# Nanobody design against a DUF1476 domain-containing protein

The target is a DUF1476 domain-containing protein from Rhodospirillaceae.

Target sequence: MSNVFDDRKKAFEAKYQHDEEQRFRLVSHRNHLFGLWAAEALGLTGADAETYARGVVEVELTARGEDAVIGRVLGDLAARGIDIGEGRLRIKLEKCQGQAEARERAHPREPF

Starting nanobody, numbered sequentially along the chain: QVQLQESGGGLEQPGGSLRLSCATSGVTSNINAIGWYRQAPGKQRELVATFLSGGRILYADFVEGRFTISRDNAKNTVYLQMNGLRPEDTAVYYCHALEIPAGSPRVNDYWGQGTQVTVSS

Structure prediction before any mutation:
Amino acid sequence: MSNVFDDRKKAFEAKYQHDEEQRFRLVSHRNHLFGLWAAEALGLTGADAETYARGVVEVELTARGEDAVIGRVLGDLAARGIDIGEGRLRIKLEKCQGQAEARERAHPREPF
Amino acid sequence: QVQLQESGGGLEQPGGSLRLSCATSGVTSNINAIGWYRQAPGKQRELVATFLSGGRILYADFVEGRFTISRDNAKNTVYLQMNGLRPEDTAVYYCHALEIPAGSPRVNDYWGQGTQVTVSS
């Protein structure tokens, strides 16, 4: 049945699962903050802004990594003639990352 | 409160099939995605298949048409039919729900405890 090696394996696996769930939550939160900011930059308000931000969160589910999220927002801004380039978007995304991390440190494993 | 419970994992031979079930409760109209992820030892958790808002379905490239996600709303259950299993499909499979409440910067996500799928060579 259970022994010290089995207990250690279960503890390691539980921590690893927790870390992965935390990472997913942080990335989803970061992308939602970024999407809300981008919606404002696009001039969207109310329900339209919320729908846009949700779409940005969903981009990570469809494609891995920051490039997909940046590309989506960059394209949307360019289509509306808004002069915010990739470099500024990456700086903003990093700021959103920090906001998500700071909130996670204050309230571990809880939604905002 | 959204709660998710996976079942249906087990040991299979290459080329075999398994059907995973995710029993759901507390699902709200704010659920934007519900589906399946997997995690092999030492690897990051990765998407397998998920329902998205608006009735869209997304499959990871590695699925290559072998898996099918479905749901039965009367039973509050989401399924993953896994065919053509390969040793590299060995992982813990997790049900995941993503909730984005209206009018909030919040993002809530919910995970089940996982079900082990093992495909022996």
């Amino acid at each position: 049945m259970s022994n010290v090696f089995d207990d250690r394996k279960k503890a390691f696996e539980a921590k690893y699962q927790h870390d992965e769930e935390q990472r997913f939550r942080l990335v989803s939160h970061r992308n939602h903050l970024f999407g809300l900011w981008a919606a404002e930059a696009l001039g969207l308000t109310g329900a339209d802004a919320e729908t846009y931000a949700r779409g940005v969160v969903e981009v990570e589910l469809t494609a891995r990594g920051e490039d997909a999220v940046i590309g989506r927002v960059l394209g949307d801004l360019a289509a509306r003639g808004i002069d915010i380039g990739e470099g500024r978007l990456r700086i903003k995304l990093e700021k959103c990352q920090g906001q998500a991390e700071a909130r996670e440190r204050a309230h571990p494993r809880e939604p905002f | 409160q959204v709660q998710l419970q996976e079942s249906g994992g087990g040991l299979e031979q290459p080329g075999g099939s398994l059907r995973l079930s995710c029993a759901t409760s507390g699902v709200t109209s704010n659920i934007n995605a519900i589906g399946w992820y997997r995690q092999a030892p030492g690897k990051q958790r990765e998407l397998v298949a998920t329902f998205l808002s608006g009735g869209r379905i997304l499959y990871a490239d590695f699925v290559e048409g072998r898996f099918t996600i479905s749901r039965d709303n009367a039973k509050n259950t989401v399924y993953l039919q896994m065919n053509g299993l390969r040793p590299e499909d060995t992982a813990v499979y997790y049900c995941h729900a993503l909730e984005i409440p209206a009018g909030s910067p919040r993002v809530n996500d919910y995970w089940g405890q996982g079900t082990q799928v093992t495909v022996s060579s």

All structures and binding outcomes here are computational predictions, and none has been measured.

## Step 1: L58D/I100L/G103V/D109K

L58D/I100L/G103V/D109K is a predicted loss for binding. In the starting nanobody, L58 rests on target T62, I100 lies against target H32, R54 and V57, and the G103 backbone hydrogen-bonds to target E50. Binder D109 forms a salt bridge with target R25, which lysine could repel. The variant has no reliable docking, so the swaps cannot be judged separately.

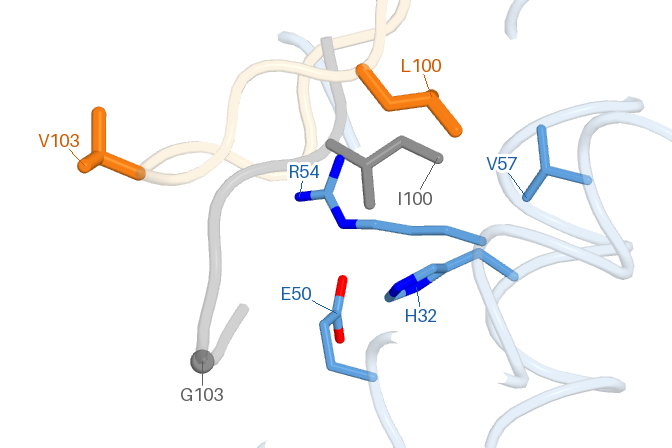
I100L and G103V near target H32, E50, R54 and V57, with old side chains gray, new ones orange and target residues blue. Throughout, dashed lines are the polar contacts of just the one model drawn; the text follows the consensus of the predictions, so the two can differ.

## Step 2: L52I

Compared with the working design, still the starting sequence, L52I is predicted to bind far more weakly. Binder L52, in CDR2, only grazes target L61, yet its isomer leaves the complex without a dependable model. That contact does not explain the result; branching closer to the backbone may disturb the loop.

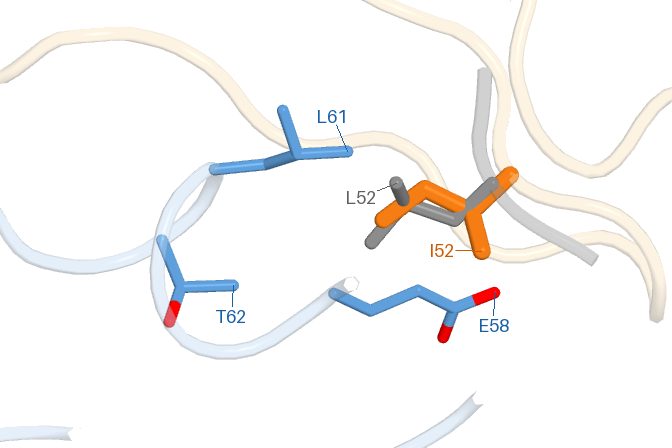
L52I overlaid on the earlier pose, beside target E58, L61 and T62.

## Step 3: L52Y/S104N/R106T

In silico, L52Y/S104N/R106T looks like a major downgrade. Binder S104 and R106, in CDR3, merely brush target H32, and no convincing pose emerges after the swaps. Tyrosine may be too bulky at binder position 52, but its effect is not isolated.

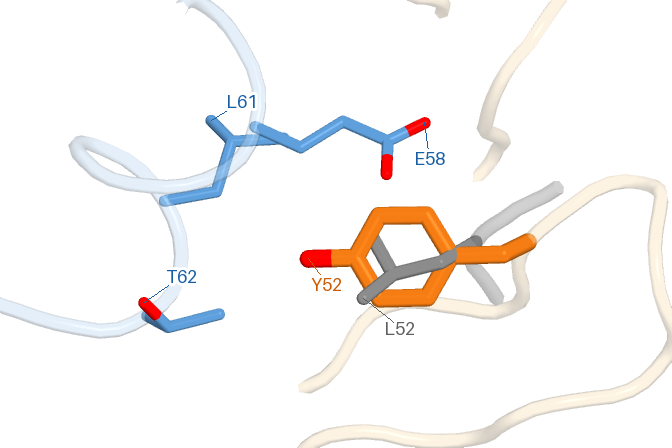
L52Y overlaid on the earlier pose, near target E58, L61 and T62.

## Step 4: S53K/L58T/H96I/R106M

With S53K/L58T/H96I/R106M, the modelled complex seems much more loosely bound. The swaps replace binder S53, which hydrogen-bonds to target E58, along with L58 and H96, which lean on target T62 and F24. Lysine could in principle pair with the glutamate, but the docking is too uncertain to show any new contact.

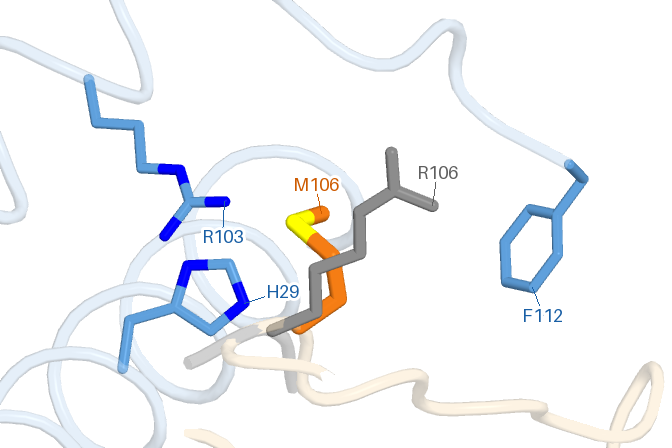
R106M with target H29, R103 and F112.

## Step 5: S104M/R106G/V107I

S104M/R106G/V107I is predicted to make the nanobody a much poorer binder. Binder V107 originally nestles against target S28, H29 and H32. Isoleucine may crowd that site, and glycine may loosen CDR3, though without a trustworthy pose both remain conjectures.

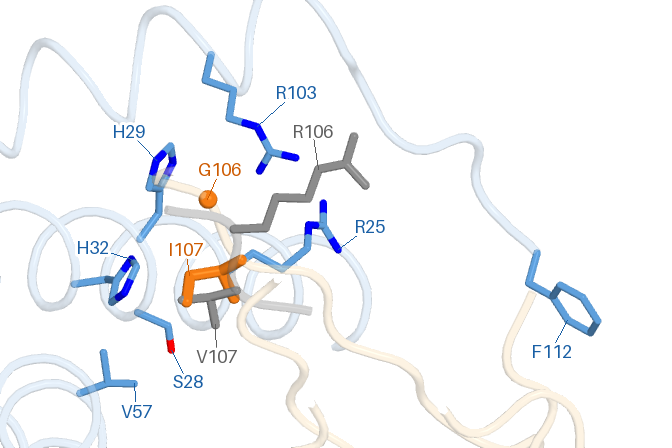
V107I and R106G near target S28, H29, H32 and R103.

## Step 6: R106P

R106P is a computed loss for binding, and the variant cannot be placed with confidence. The arginine's marginal contact with target H32 offers little explanation. Proline removes a backbone NH and restricts the chain, which may not suit this part of CDR3.

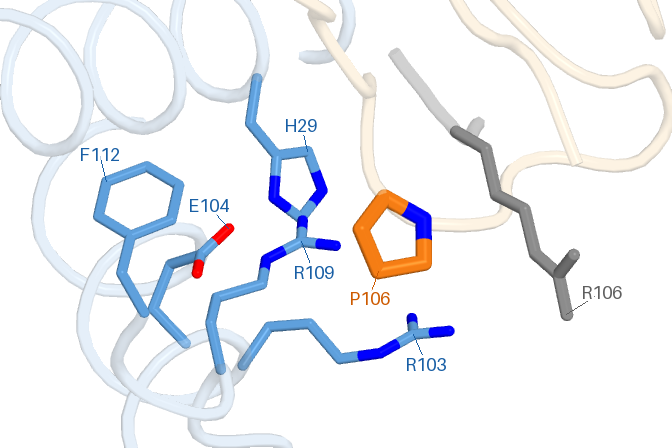
R106P with target H29, R103, E104, R109 and F112.

## Step 7: L58Y/R106W/N108E/D109S

Against the starting sequence, L58Y/R106W/N108E/D109S is predicted to bind more strongly. Binder Y58 keeps the packing on target T62 and adds a hydrogen bond to its backbone. W106 settles against target R103, while E108 forms a salt bridge with target R109 where asparagine had no lasting partner. Binder S109 still touches target R25 but gives up the salt bridge.

Binder S53 and V107 gain backbone hydrogen bonds to target E58 and H29, while some framework contacts with target Y16 and E20 disappear. Trading arginine for an aromatic ring plausibly suits this arginine-rich surface, although no swap can take sole credit. All four carry forward in the working design.

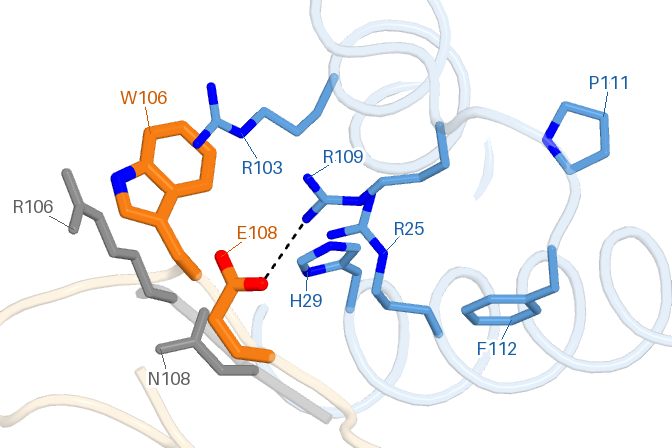
R106W and N108E among target R25, H29, R103 and R109.

## Step 8: V107E

Checked computationally, V107E looks like a downgrade. The glutamate keeps valine's packing on target S28, H29 and H32, hydrogen-bonds to both histidines and forms a salt bridge with target R103. These additions do not account for the loss. Fitting a longer, charged side chain into the site may cost more than its bonds repay, and valine stays.

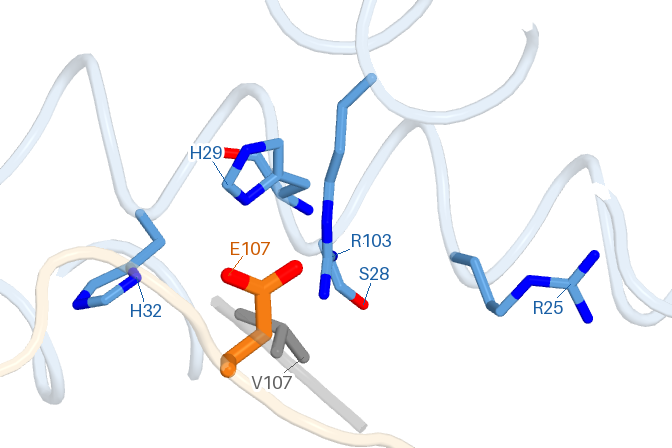
V107E with target S28, H29, H32 and R103.

## Step 9: S109N

With S109N, the complex is predicted to be more tightly bound. Where serine rests on target R25, asparagine hydrogen-bonds to target S28, suggesting that a short amide has a suitable reach. Binder R45 regains its backbone bond to target E20 and now touches target F24, while binder H96 and V107 lose their packing on target F24 and H29, respectively. N109 joins the working design.

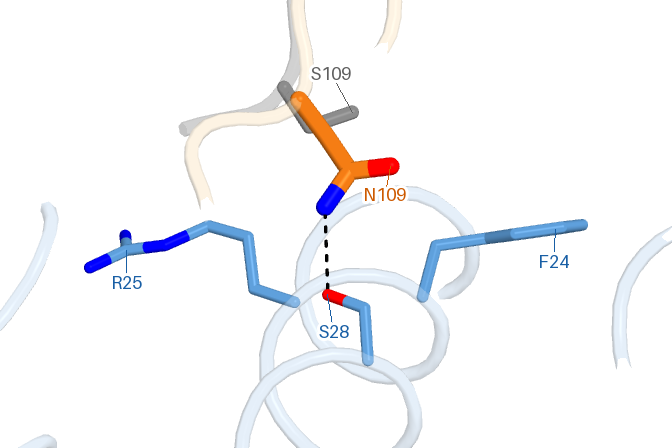
S109N beside target F24, R25 and S28.

## Step 10: V107L

Relative to the working design, V107L is expected to leave a far poorer binder. Leucine lies against target S28, H29 and H32, but the backbone hydrogen bond to H29 is gone, as is the one from binder P105 to target H32. Binder R45 also loses contacts. As with the other replacements for V107, a larger side chain may keep the loop from seating properly.

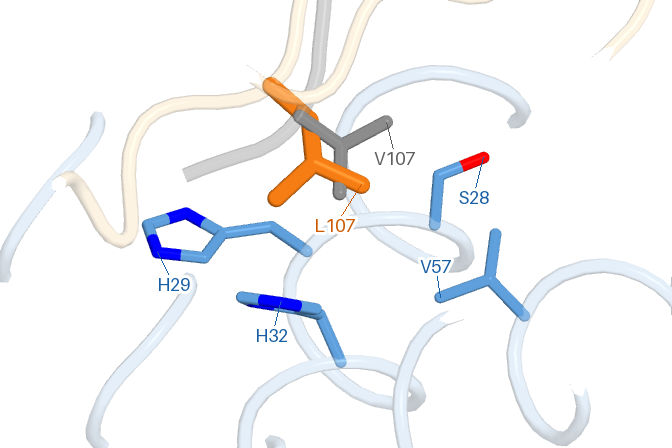
V107L with target S28, H29, H32 and V57.

## Step 11: L52A/Y58V/L98M

L52A/Y58V/L98M is predicted to be roughly binding-neutral. Binder L52 now packs on target E58, which alanine hardly reaches. V58 retains contact with target T62 but lacks tyrosine's hydrogen bond. Meanwhile, M98 presses against target V57, which leucine only skims, so gains and losses may cancel. The working design is unchanged.

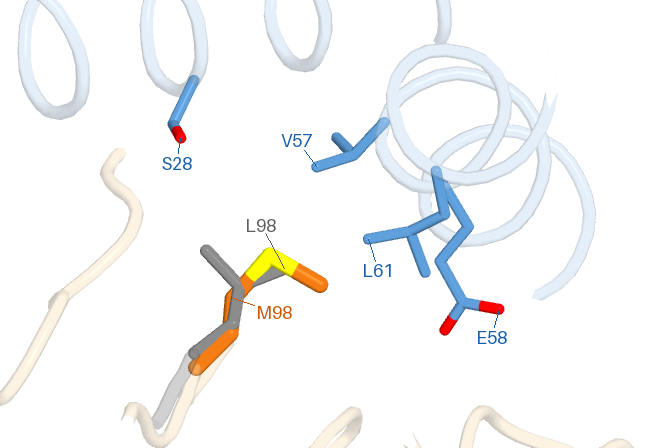
L98M near target S28, V57, E58 and L61.

## Step 12: A33V/Y58H/A102P

Set against the working design, A33V/Y58H/A102P gives stronger predicted binding. In CDR1, V33 packs on target E58, whereas alanine only brushes target L61. Binder H58 stays on target T62 without the hydrogen bond, and P102, like alanine, scarcely meets target E50.

Binder L98 takes over from I100 in contacting target V57, and binder N32 loses a hydrogen bond to target E58. Fuller packing or a stiffer CDR3 could underlie the gain, but these cannot be separated. All three swaps are kept.

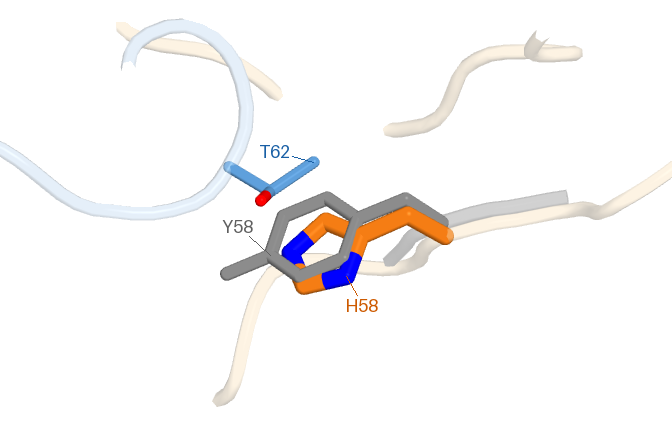
Y58H beside target T62.

## Step 13: G103E

In the model, G103E looks like a step down in binding. Glycine's backbone hydrogen bond to target E50 disappears, and the glutamate makes only glancing contact. Like charges may repel, but the valine-containing variant also fares poorly, so a broader inference is that this position needs glycine's small size or backbone freedom.

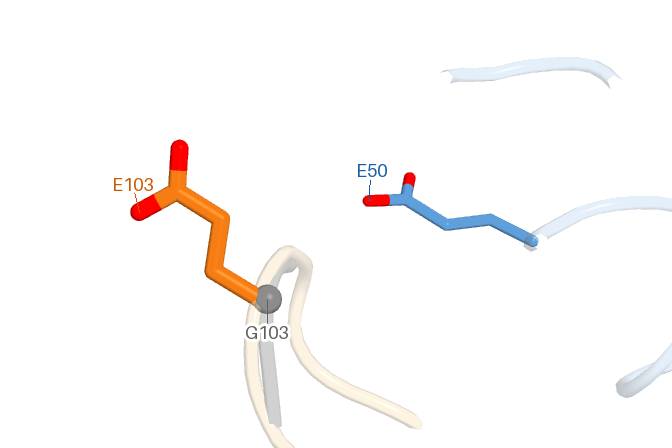
G103E beside target E50.

## Step 14: L52I/I100V/W106K/V107I

With L52I/I100V/W106K/V107I, the predicted complex seems far looser, and no dependable pose remains. In the working design, W106 spreads across target H29, L33 and R103; lysine sacrifices that broad ring and could repel the arginine. I100V trims a side chain lying on target H32 and R54. L52I is already unfavorable alone in step 2, so the CDR3 swaps need not be responsible.

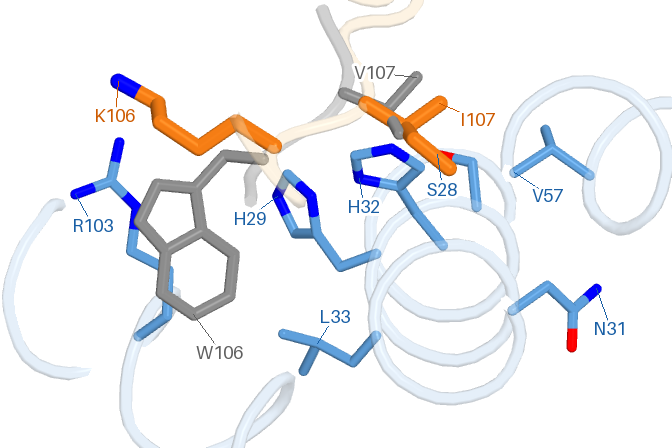
V107I and W106K overlaid on the earlier pose, near target S28, H29, H32, L33 and R103.

## Step 15: L98G/P105S/N109Q

L98G/P105S/N109Q is predicted to leave the nanobody a much weaker binder. Glycine gives up leucine's hydrophobic packing on target V57 and L61. S105 touches target H29 but lacks proline's backbone bond to target H32, and Q109 lies on target F24 instead of bonding to S28. The pose shifts, and framework contacts with target Y16, E20 and F24 are lost, suggesting that CDR3 helps position the whole nanobody.

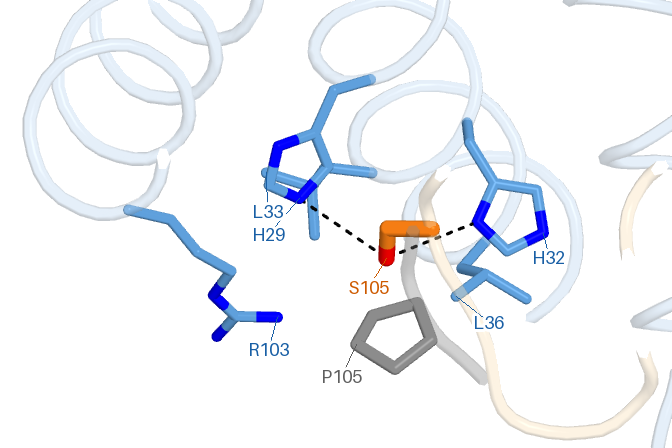
P105S near target H29, H32, L33, L36 and R103.

## Step 16: G103L/E108P/N109F

G103L/E108P/N109F is a large predicted loss for binding. L103 loses the bond to target E50, while binder position 108 has no persistent partner before or after. F109 trades the hydrogen bond to target S28 for packing on F24. The nanobody moves and its Y37 leaves target F24, so the new aromatic contact may come at the expense of an existing one.

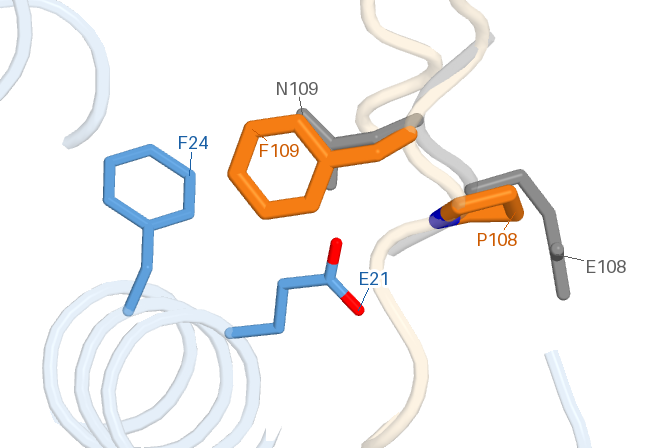
N109F and E108P near target E21 and F24, with the old binder overlaid on the new pose.

## Step 17: S53Q/H58N/G103Y

Beside the working design, S53Q/H58N/G103Y is computed to bind much more weakly. Binder Q53 reaches the backbone of target T51 and packs on target R54 and E58, but lacks serine's side-chain bond to E58. Binder N58 still touches target T62. Y103 forfeits the bond to target E50, consistent with a preference for glycine, although the other swaps may share the blame.

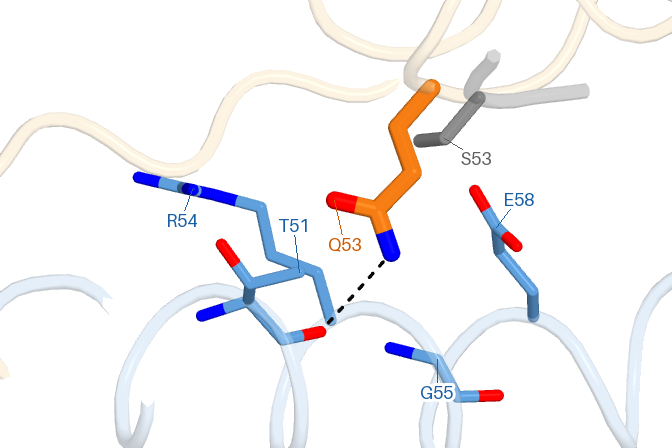
S53Q with target T51, R54, G55 and E58.

## What the target favors

The best design comes from step 12 and carries A33V/L58H/A102P/R106W/N108E/D109N. It has a confidently modelled interface and is predicted to bind far better than the start.

Final sequence: QVQLQESGGGLEQPGGSLRLSCATSGVTSNINVIGWYRQAPGKQRELVATFLSGGRIHYADFVEGRFTISRDNAKNTVYLQMNGLRPEDTAVYYCHALEIPPGSPWVENYWGQGTQVTVSS

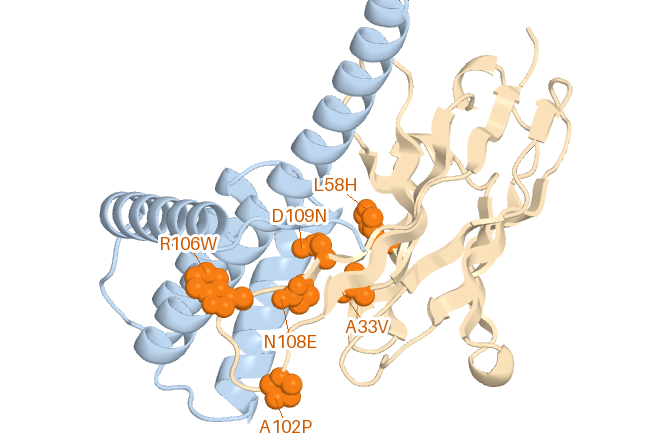
The final complex, with the target pale blue, the binder pale orange and side chains that differ from the start as orange spheres.

The predictions favor a CDR3 fitted closely to the target's helices. They support a compact valine at binder position 107 against target S28, H29 and H32, glycine at 103 for backbone bonding to target E50, and a short amide at 109 for target S28. The best design also places a broad aromatic ring, W106, on target H29, L33 and R103, bonds the P105 backbone to target H32, and covers target H32, R54, V57 and L61 with aliphatic I100 and L98.

Around target E58, the favored arrangement combines packing from binder V33 and L52, hydrogen bonds from S53 and a salt bridge from R56. Binder position 58 appears more tolerant, meeting target T62 with several side chains. The framework, never varied here, completes the interface: Y37, R45 and W111 pack on target F24, R45 pairs with target E21, and Q39, K43, Q44 and Y94 engage target Y16, Q17 and R64.

The predictions argue against isoleucine at binder position 52, proline at 106, larger residues at 107 and replacing G103. They also caution against added side-chain contacts that come at the cost of the loop's backbone hydrogen bonds.